# Exploring a helical minibinder against a thioredoxin domain

The target is a thioredoxin domain-containing protein from Candidatus Veblenbacteria: MPITRLETSDDPWQGSPVAPLVIVEFGDFQCPFCKEAAPILKEVLKRYPEAVKFIYRDFPVSSIHSEAITAAEAANCAYKQGKFWQYHDALFERQDDLGSELYLALAQSLRLDTKEFSNCLLQHQTLAEIQSDFSDGVAAGVSGTPAWFVNGRKIEGVLTFELWQKLIDYLIISEFKQKAPQ

The starting design is a 72-residue minibinder: QKIFKELNEEFSKMFDAMMEIGQELLKNGKFPAFKNEEDLRKFLDSMLDLFFEFFNEASGSISLEELLKAAQ

Co-folded model of the target and the binder:
Amino acid sequence: MPITRLETSDDPWQGSPVAPLVIVEFGDFQCPFCKEAAPILKEVLKRYPEAVKFIYRDFPVSSIHSEAITAAEAANCAYKQGKFWQYHDALFERQDDLGSELYLALAQSLRLDTKEFSNCLLQHQTLAEIQSDFSDGVAAGVSGTPAWFVNGRKIEGVLTFELWQKLIDYLIISEFKQKAPQ
Amino acid sequence: QKIFKELNEEFSKMFDAMMEIGQELLKNGKFPAFKNEEDLRKFLDSMLDLFFEFFNEASGSISLEELLKAAQ
């Protein structure tokens, strides 16, 4: 399976929907490296508002992160109400407090329908999508989080903003034509 | 503490060393060491793939070490 086809229409995304560069993250809300990477990616999206489409996919390392699956479920329940990215950011900001009390408190603070949110979470309405993301990540060779697929090329770990700039600038020039005056 | 900081600094320098000349040739449209633009792009793609392989190997060692510490 070509790595560039790790993008699905159901996954939450930010940036430009027609961007020449697609970055897919496989992440874990209880992973401290993913927490470290999140604000860096926000700066990347600010720097490249038209060149980058960023997609988040779940890769909960549940063997060592006891809340990773439930946190992903909660974020996807928020996604069903149009608030994935706000919930995503809040989970990383409150990573030390992950637990059932936090998930409801965040839903309340983001003004979600808390009855719908609680039912979604307690009935595991989004678990199958998370399991599918994890399976796809394993099949694609993800071995740790965060893992990034940059137009299908895998890179794992936390990248600084500077390194992101170098990679993105190269990929825009070398693989995809930028509109430039002739 | 940012355990990836030193990795990123080293690989930023490696990226510059491996890729800068090829990027300039692509931008200027001149390919004197290659048959054509396609050959230059194939070479640069190979260099980028190698860069990713080295980075992933180094970062995987860091990630595994941190996971083992967390399990203790």
């Amino acid at each position: 399976m070509p790595i560039t086809r790790l993008e699905t229409s159901d996954d939450p995304w930010q940036g430009s929907p027609v961007a020449p560069l697609v970055i897919v993250e496989f992440g874990d809300f209880q992973c401290p490296f993913c927490k470290e990477a999140a604000p860096i990616l926000k700066e990347v999206l600010k720097r490249y508002p038209e060149a980058v489409k960023f997609i988040y996919r779940d890769f909960p390392v549940s063997s060592i992160h006891s809340e990773a699956i439930t946190a992903a479920e909660a974020a996807n329940c928020a996604y069903k109400q149009g608030k994935f990215w706000q919930y995503h950011d809040a989970l990383f900001e409150r990573q030390d407090d992950l637990g059932s009390e936090l998930y409801l408190a965040l839903a309340q603070s983001l003004r979600l329908d808390t009855k719908e949110f609680s039912n979604c979470l307690l009935q595991h309405q989004t678990l199958a999508e998370i399991q599918s993301d994890f399976s796809d990540g394993v099949a694609a060779g993800v071995s740790g989080t965060p893992a990034w697929f940059v137009n299908g090329r895998k890179i794992e770990g936390v990248l600084t903003f500077e390194l992101w700039q170098k990679l993105i600038d190269y990929l825009i020039i070398s693989e995809f034509k930028q509109k430039a005056p002739q | 503490q940012k355990i990836f900081k030193e990795l990123n600094e080293e690989f930023s320098k490696m990226f510059d060393a491996m890729m800068e000349i090829g990027q300039e040739l692509l931008k200027n449209g001149k390919f004197p060491a290659f048959k054509n633009e396609e050959d230059l792009r194939k070479f640069l793609d190979s260099m980028l793939d190698l860069f990713f392989e080295f980075f992933n190997e180094a970062s995987g060692s860091i990630s595994l070490e941190e996971l083992l510490k967390a399990a203790q």

The binder's two helices lie against a target strand, R153 to E156, the loop after it, and a helix running through L163, L167 and Y170. The target's F33 and I64 sit toward one end of this site.

All structures and effects here come from a computational model and have not been verified by experiment. Each trial changes binder residues in the template, meaning the best design so far.

## Trial 1: F11→I and S59→N

F11 grazes the target's L163, while S59 hydrogen-bonds to the backbone of target E156. What happens with isoleucine and asparagine in their places?

Prediction: The pair is expected to reduce affinity sharply, and no reliable binding arrangement emerges. Asparagine may be too long for serine's backbone bond, though losing the aromatic ring could also matter.

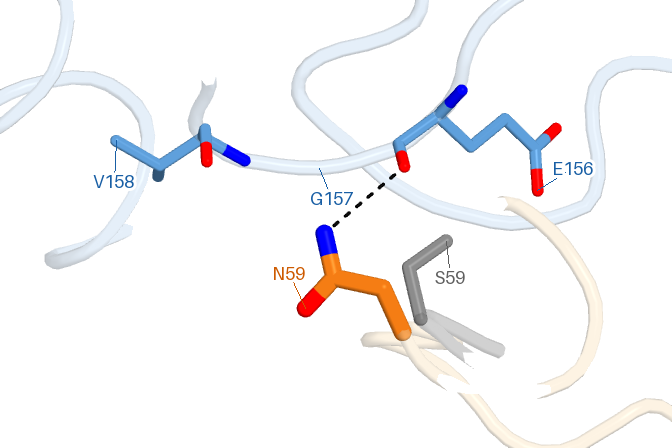
S59→N beside target E156, G157 and V158, with the old side chain gray, the new one orange and target residues blue. Here and below, any dashes link polar atoms that lie close in one sampled model; the text goes by what most predictions agree on, which may be fewer bonds.

## Trial 2: F15→M and G22→R

F15 rests against the target's K166, L167 and Y170, and G22 has no lasting partner. How do a flexible methionine and a long arginine compare?

Prediction: Affinity is expected to rise, and this design becomes the template. M15 keeps the same neighbors. R22 lies along target Y170 and I173, hydrogen-bonding to Y170's backbone and to S174, while binder R41 and L44 lose contacts nearby. Arginine's reach plausibly helps, but methionine may contribute too.

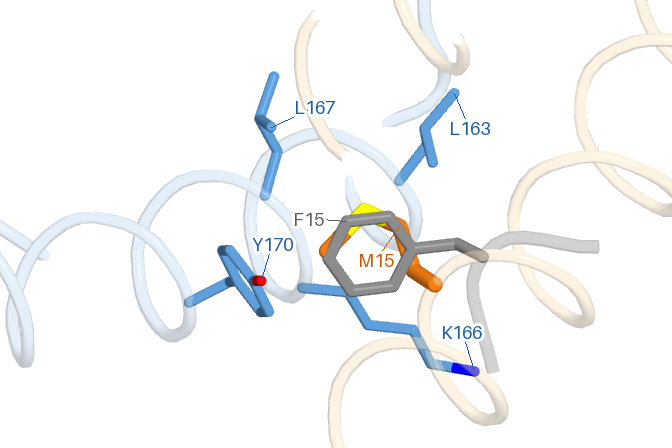
F15→M among target L163, K166, L167 and Y170.

## Trial 3: E37→D and L48→A

E37 only brushes the target's K177, whereas L48 nestles against target R153 and Y170. What does shortening both do?

Prediction: These changes are expected to reduce affinity. D37 has no regular partner, and A48 keeps Y170 but loses R153. Alanine probably leaves space that leucine fills.

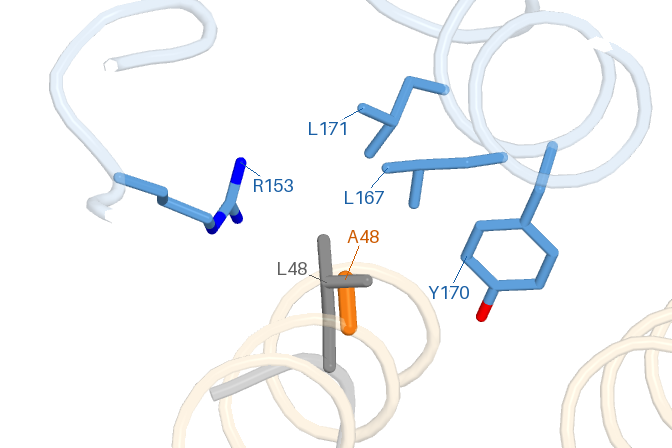
L48→A with target R153, L167, Y170 and L171.

## Trial 4: R41→K and L44→M

R41 sits near the target's similarly charged K177, and L44 skims target Y170. Do two conservative changes make a difference?

Prediction: Lower affinity is expected. K41 lightly touches target S174 and E175, and M44 remains at the fringe of Y170. These faint contacts do not explain the decline.

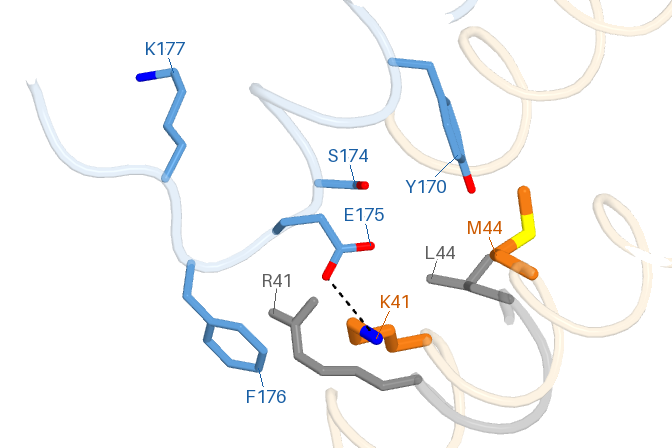
R41→K and L44→M near target Y170, S174, E175 and K177.

## Trial 5: R41→A and N56→D

R41 neighbors the target's positive K177. N56 hydrogen-bonds to the backbone of target K154 and E156 and leans on I155. What follows from removing a positive charge and adding a negative one?

Prediction: A large drop in affinity is expected. A41 makes no consistent contact. D56 forms a salt bridge with K154 and keeps a backbone bond to E156, but loses the K154 backbone bond and approaches E156's negative charge. Asparagine's amide, which both donates and accepts hydrogen bonds, probably suits this strand better.

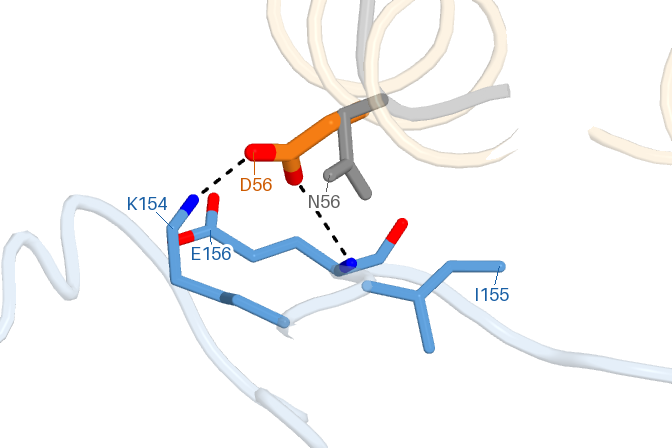
N56→D against target K154, I155 and E156.

## Trial 6: D16→P and M18→H

D16 forms a salt bridge with the target's K166, and M18 contacts target Y170. How does the first helix respond to proline and histidine?

Prediction: The changes are expected to reduce affinity greatly, leaving the binder's placement uncertain. Proline removes the charge and probably disrupts the helix, while histidine adds polarity beside Y170's ring.

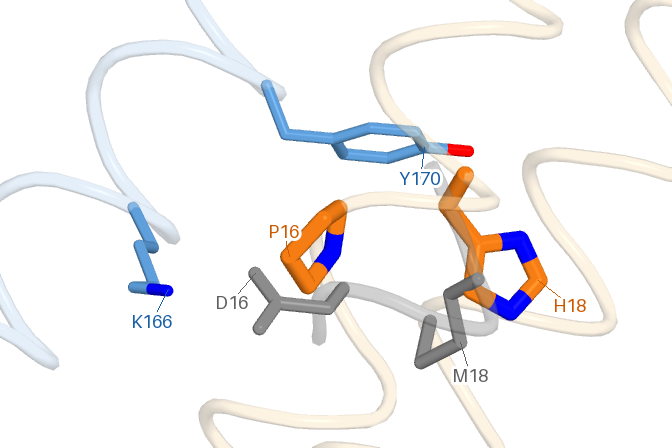
M18→H and D16→P near target K166 and Y170.

## Trial 7: N8→Y and S63→F

N8 hydrogen-bonds to the target's V158 and T160 backbone and T160 side chain. S63 just reaches target F33. What do aromatic rings bring here?

Prediction: On balance, they are expected to reduce affinity. F63 meets target S143, G144, T145 and E156. Y8 keeps the V158 bond but loses those to T160, and binder F4 loses its hold on target F33, G157 and V158. These losses may outweigh the added contact.

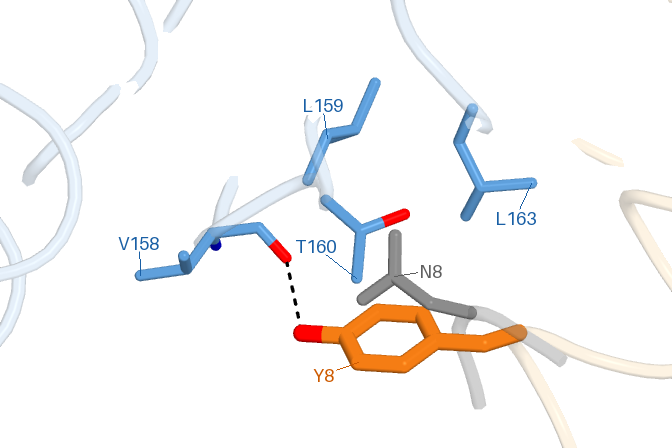
N8→Y with target V158, L159, T160 and L163.

## Trial 8: L48→I and N56→I

L48 sits against the target's R153 and Y170, while N56 bonds to the neighboring strand's backbone. What if both become isoleucine?

Prediction: Affinity is expected to fall steeply, with no dependable model of the complex. Isoleucine's side chain cannot make N56's hydrogen bonds, and its branching may also fit position 48 poorly.

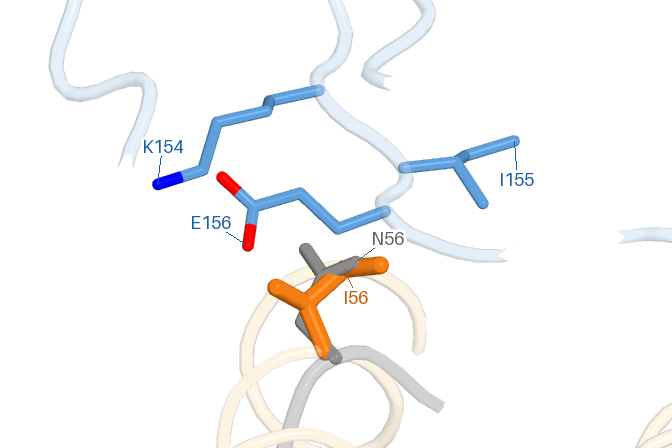
N56→I beside target K154, I155 and E156.

## Trial 9: F4→S and F55→M

F4 covers the target's F33, G157 and V158, and F55 meets target I155, L159 and L163. How does the binder fare with serine and methionine instead?

Prediction: The swap is expected to reduce affinity. S4 has no stable contact, and M55 retains only I155. The binder shifts, with its N-terminus finding target F33, E36 and T145, but this apparently cannot replace the lost hydrophobic packing.

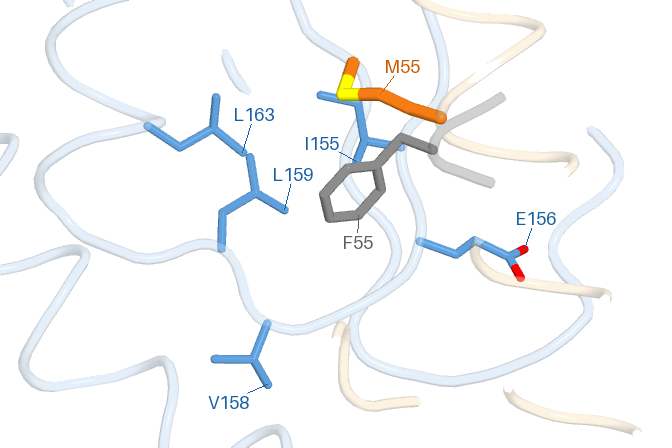
F55→M among target I155, V158, L159 and L163.

## Trial 10: M15→F and R22→Q

M15 touches the target's K166, L167 and Y170. R22 contacts target Y170 and I173 and bonds to S174. What comes of restoring phenylalanine and introducing glutamine?

Prediction: Weaker binding is expected. F15 no longer contacts K166. Q22 keeps I173 and Y170, including the backbone bond, but loses S174. Either change could be responsible.

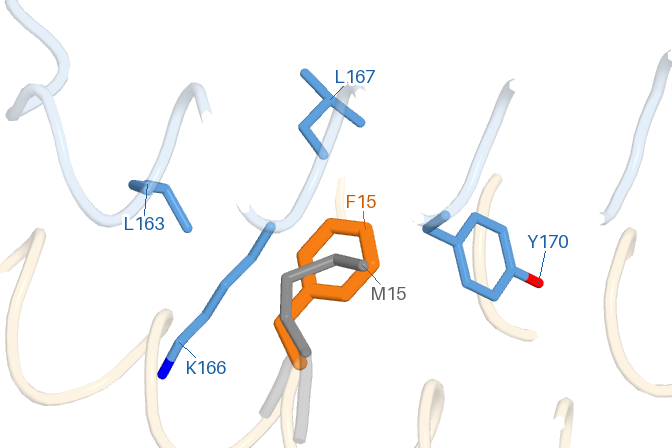
M15→F with target L163, K166, L167 and Y170.

## Trial 11: N8→T and S12→K

N8 bonds to the target's loop at V158 and T160, and S12 to target E162 and K166. How do threonine and lysine suit these polar partners?

Prediction: They are expected to reduce affinity substantially, and the binder finds no convincing position. Threonine may be too short to reproduce asparagine's bonds. Lysine could pair with E162, but might crowd the site or repel K166.

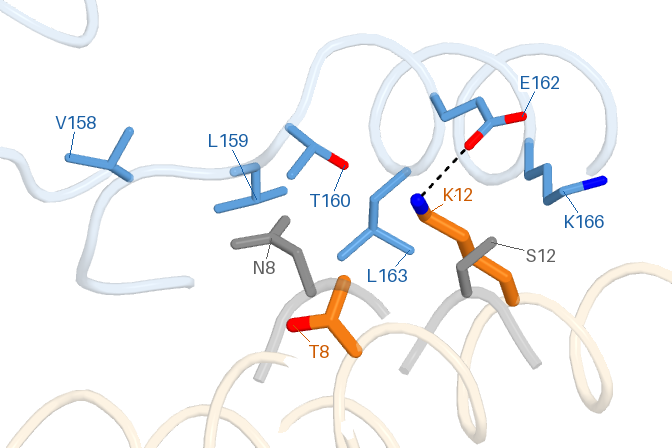
N8→T and S12→K near target V158, T160, E162 and K166.

## Trial 12: M19→N and E66→L

M19 lies against the target's Y170, and E66 against target F33. What happens when one position becomes polar and the other hydrophobic?

Prediction: A severe loss of affinity is expected. L66 still meets F33, but N19 scarcely reaches Y170. Losing methionine's nonpolar surface may contribute, though the contacts only partly explain so large an effect.

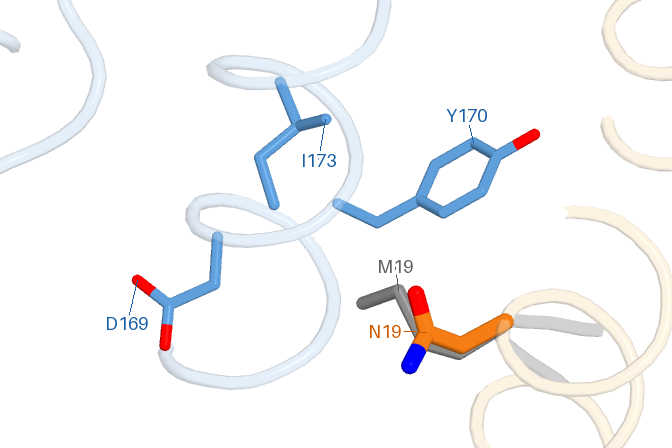
M19→N near target D169, Y170 and I173.

## Trial 13: S63→I and L67→Q

S63 makes only glancing contact with the target's F33, while L67 rests on target I64. What do isoleucine and glutamine do at this end?

Prediction: Together they are expected to enhance affinity, giving a new template. I63 settles against target F33 and E156, and Q67 keeps I64, although binder R22 loses its S174 bond. Isoleucine plausibly fills space that serine leaves open. Phenylalanine also adds contact here in trial 7, but neither change is tested alone.

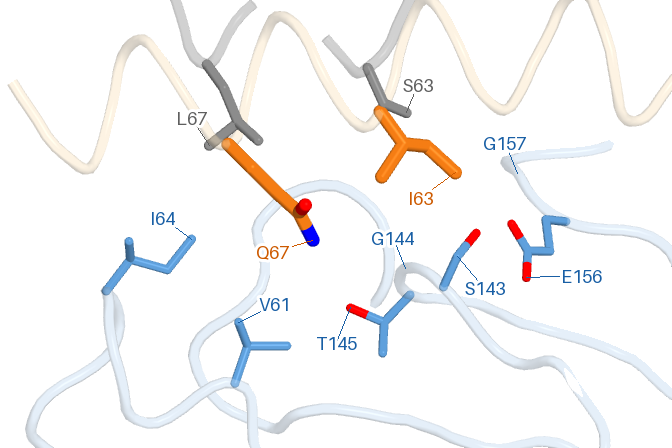
S63→I and L67→Q with target V61, I64, T145 and E156.

## Trial 14: Q1→K and D49→T

Q1 touches the target's E36 and makes a backbone hydrogen bond there. D49 forms a salt bridge with target R153. What is the effect of altering both charges?

Prediction: Affinity is expected to decline. K1 hardly meets E36 despite their opposite charges, and T49 offers R153 only a hydrogen bond. Both interactions probably weaken.

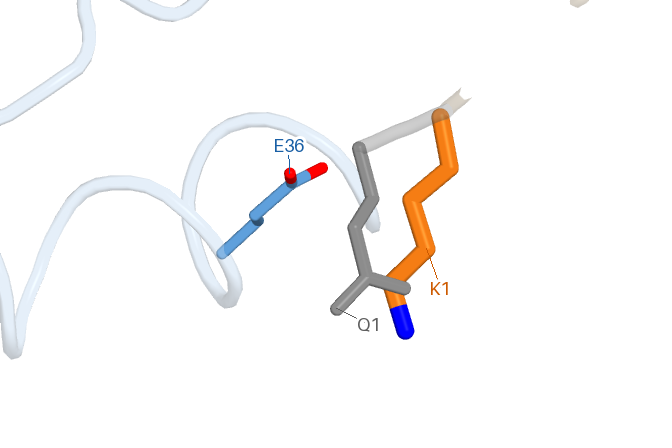
Q1→K beside target E36.

## Trial 15: M19→H and L26→D

M19 now contacts the target's Y170 and I173, while L26 has no persistent partner. How do histidine and aspartate compare?

Prediction: This pair is expected to reduce affinity. D26 gains a salt bridge with target K177. H19 bonds to target K166's backbone and touches D169 and Y170, but gives up I173. As with asparagine, a polar side chain may suit this spot less well than methionine.

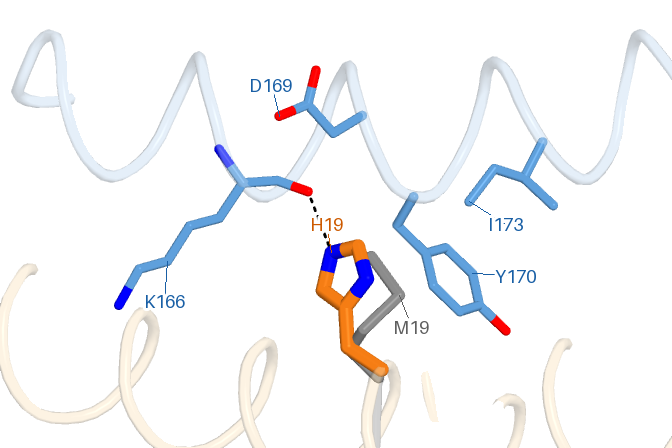
M19→H among target K166, D169, Y170 and I173.

## What this target wants from a binder

The best design, from trial 13, carries F15→M, G22→R, S63→I and L67→Q. Its interface is modelled confidently, and its affinity is expected to be much higher than the starting design's.

The final sequence is: QKIFKELNEEFSKMMDAMMEIRQELLKNGKFPAFKNEEDLRKFLDSMLDLFFEFFNEASGSIILEEQLKAAQ

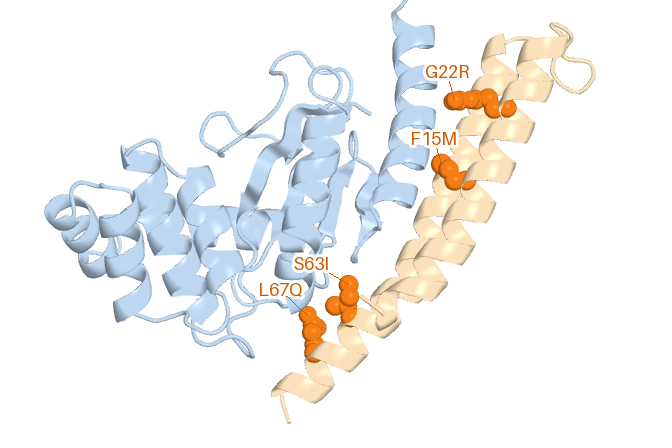
The final complex, with the target pale blue, the binder pale orange and side chains that differ from the start as orange spheres.

Because changes come in pairs, individual preferences remain inferences. The predictions favor substantial hydrophobic side chains: binder F4 and I63 at target F33, binder F52 and F55 around target I155, and binder M15, M18, M19 and L48 around target Y170. A long R22 extends that coverage to target I173.

They also favor compact polar side chains, with binder N8, N56 and S59 bonding to the target's backbone and S12 to target E162 and K166. Acidic D16 and D49 complement target K166 and R153.

The predictions argue against shrinking the hydrophobic anchors, replacing the backbone-binding asparagines, making position 19 polar or putting proline in the first helix. A new salt bridge alone does not ensure higher predicted affinity.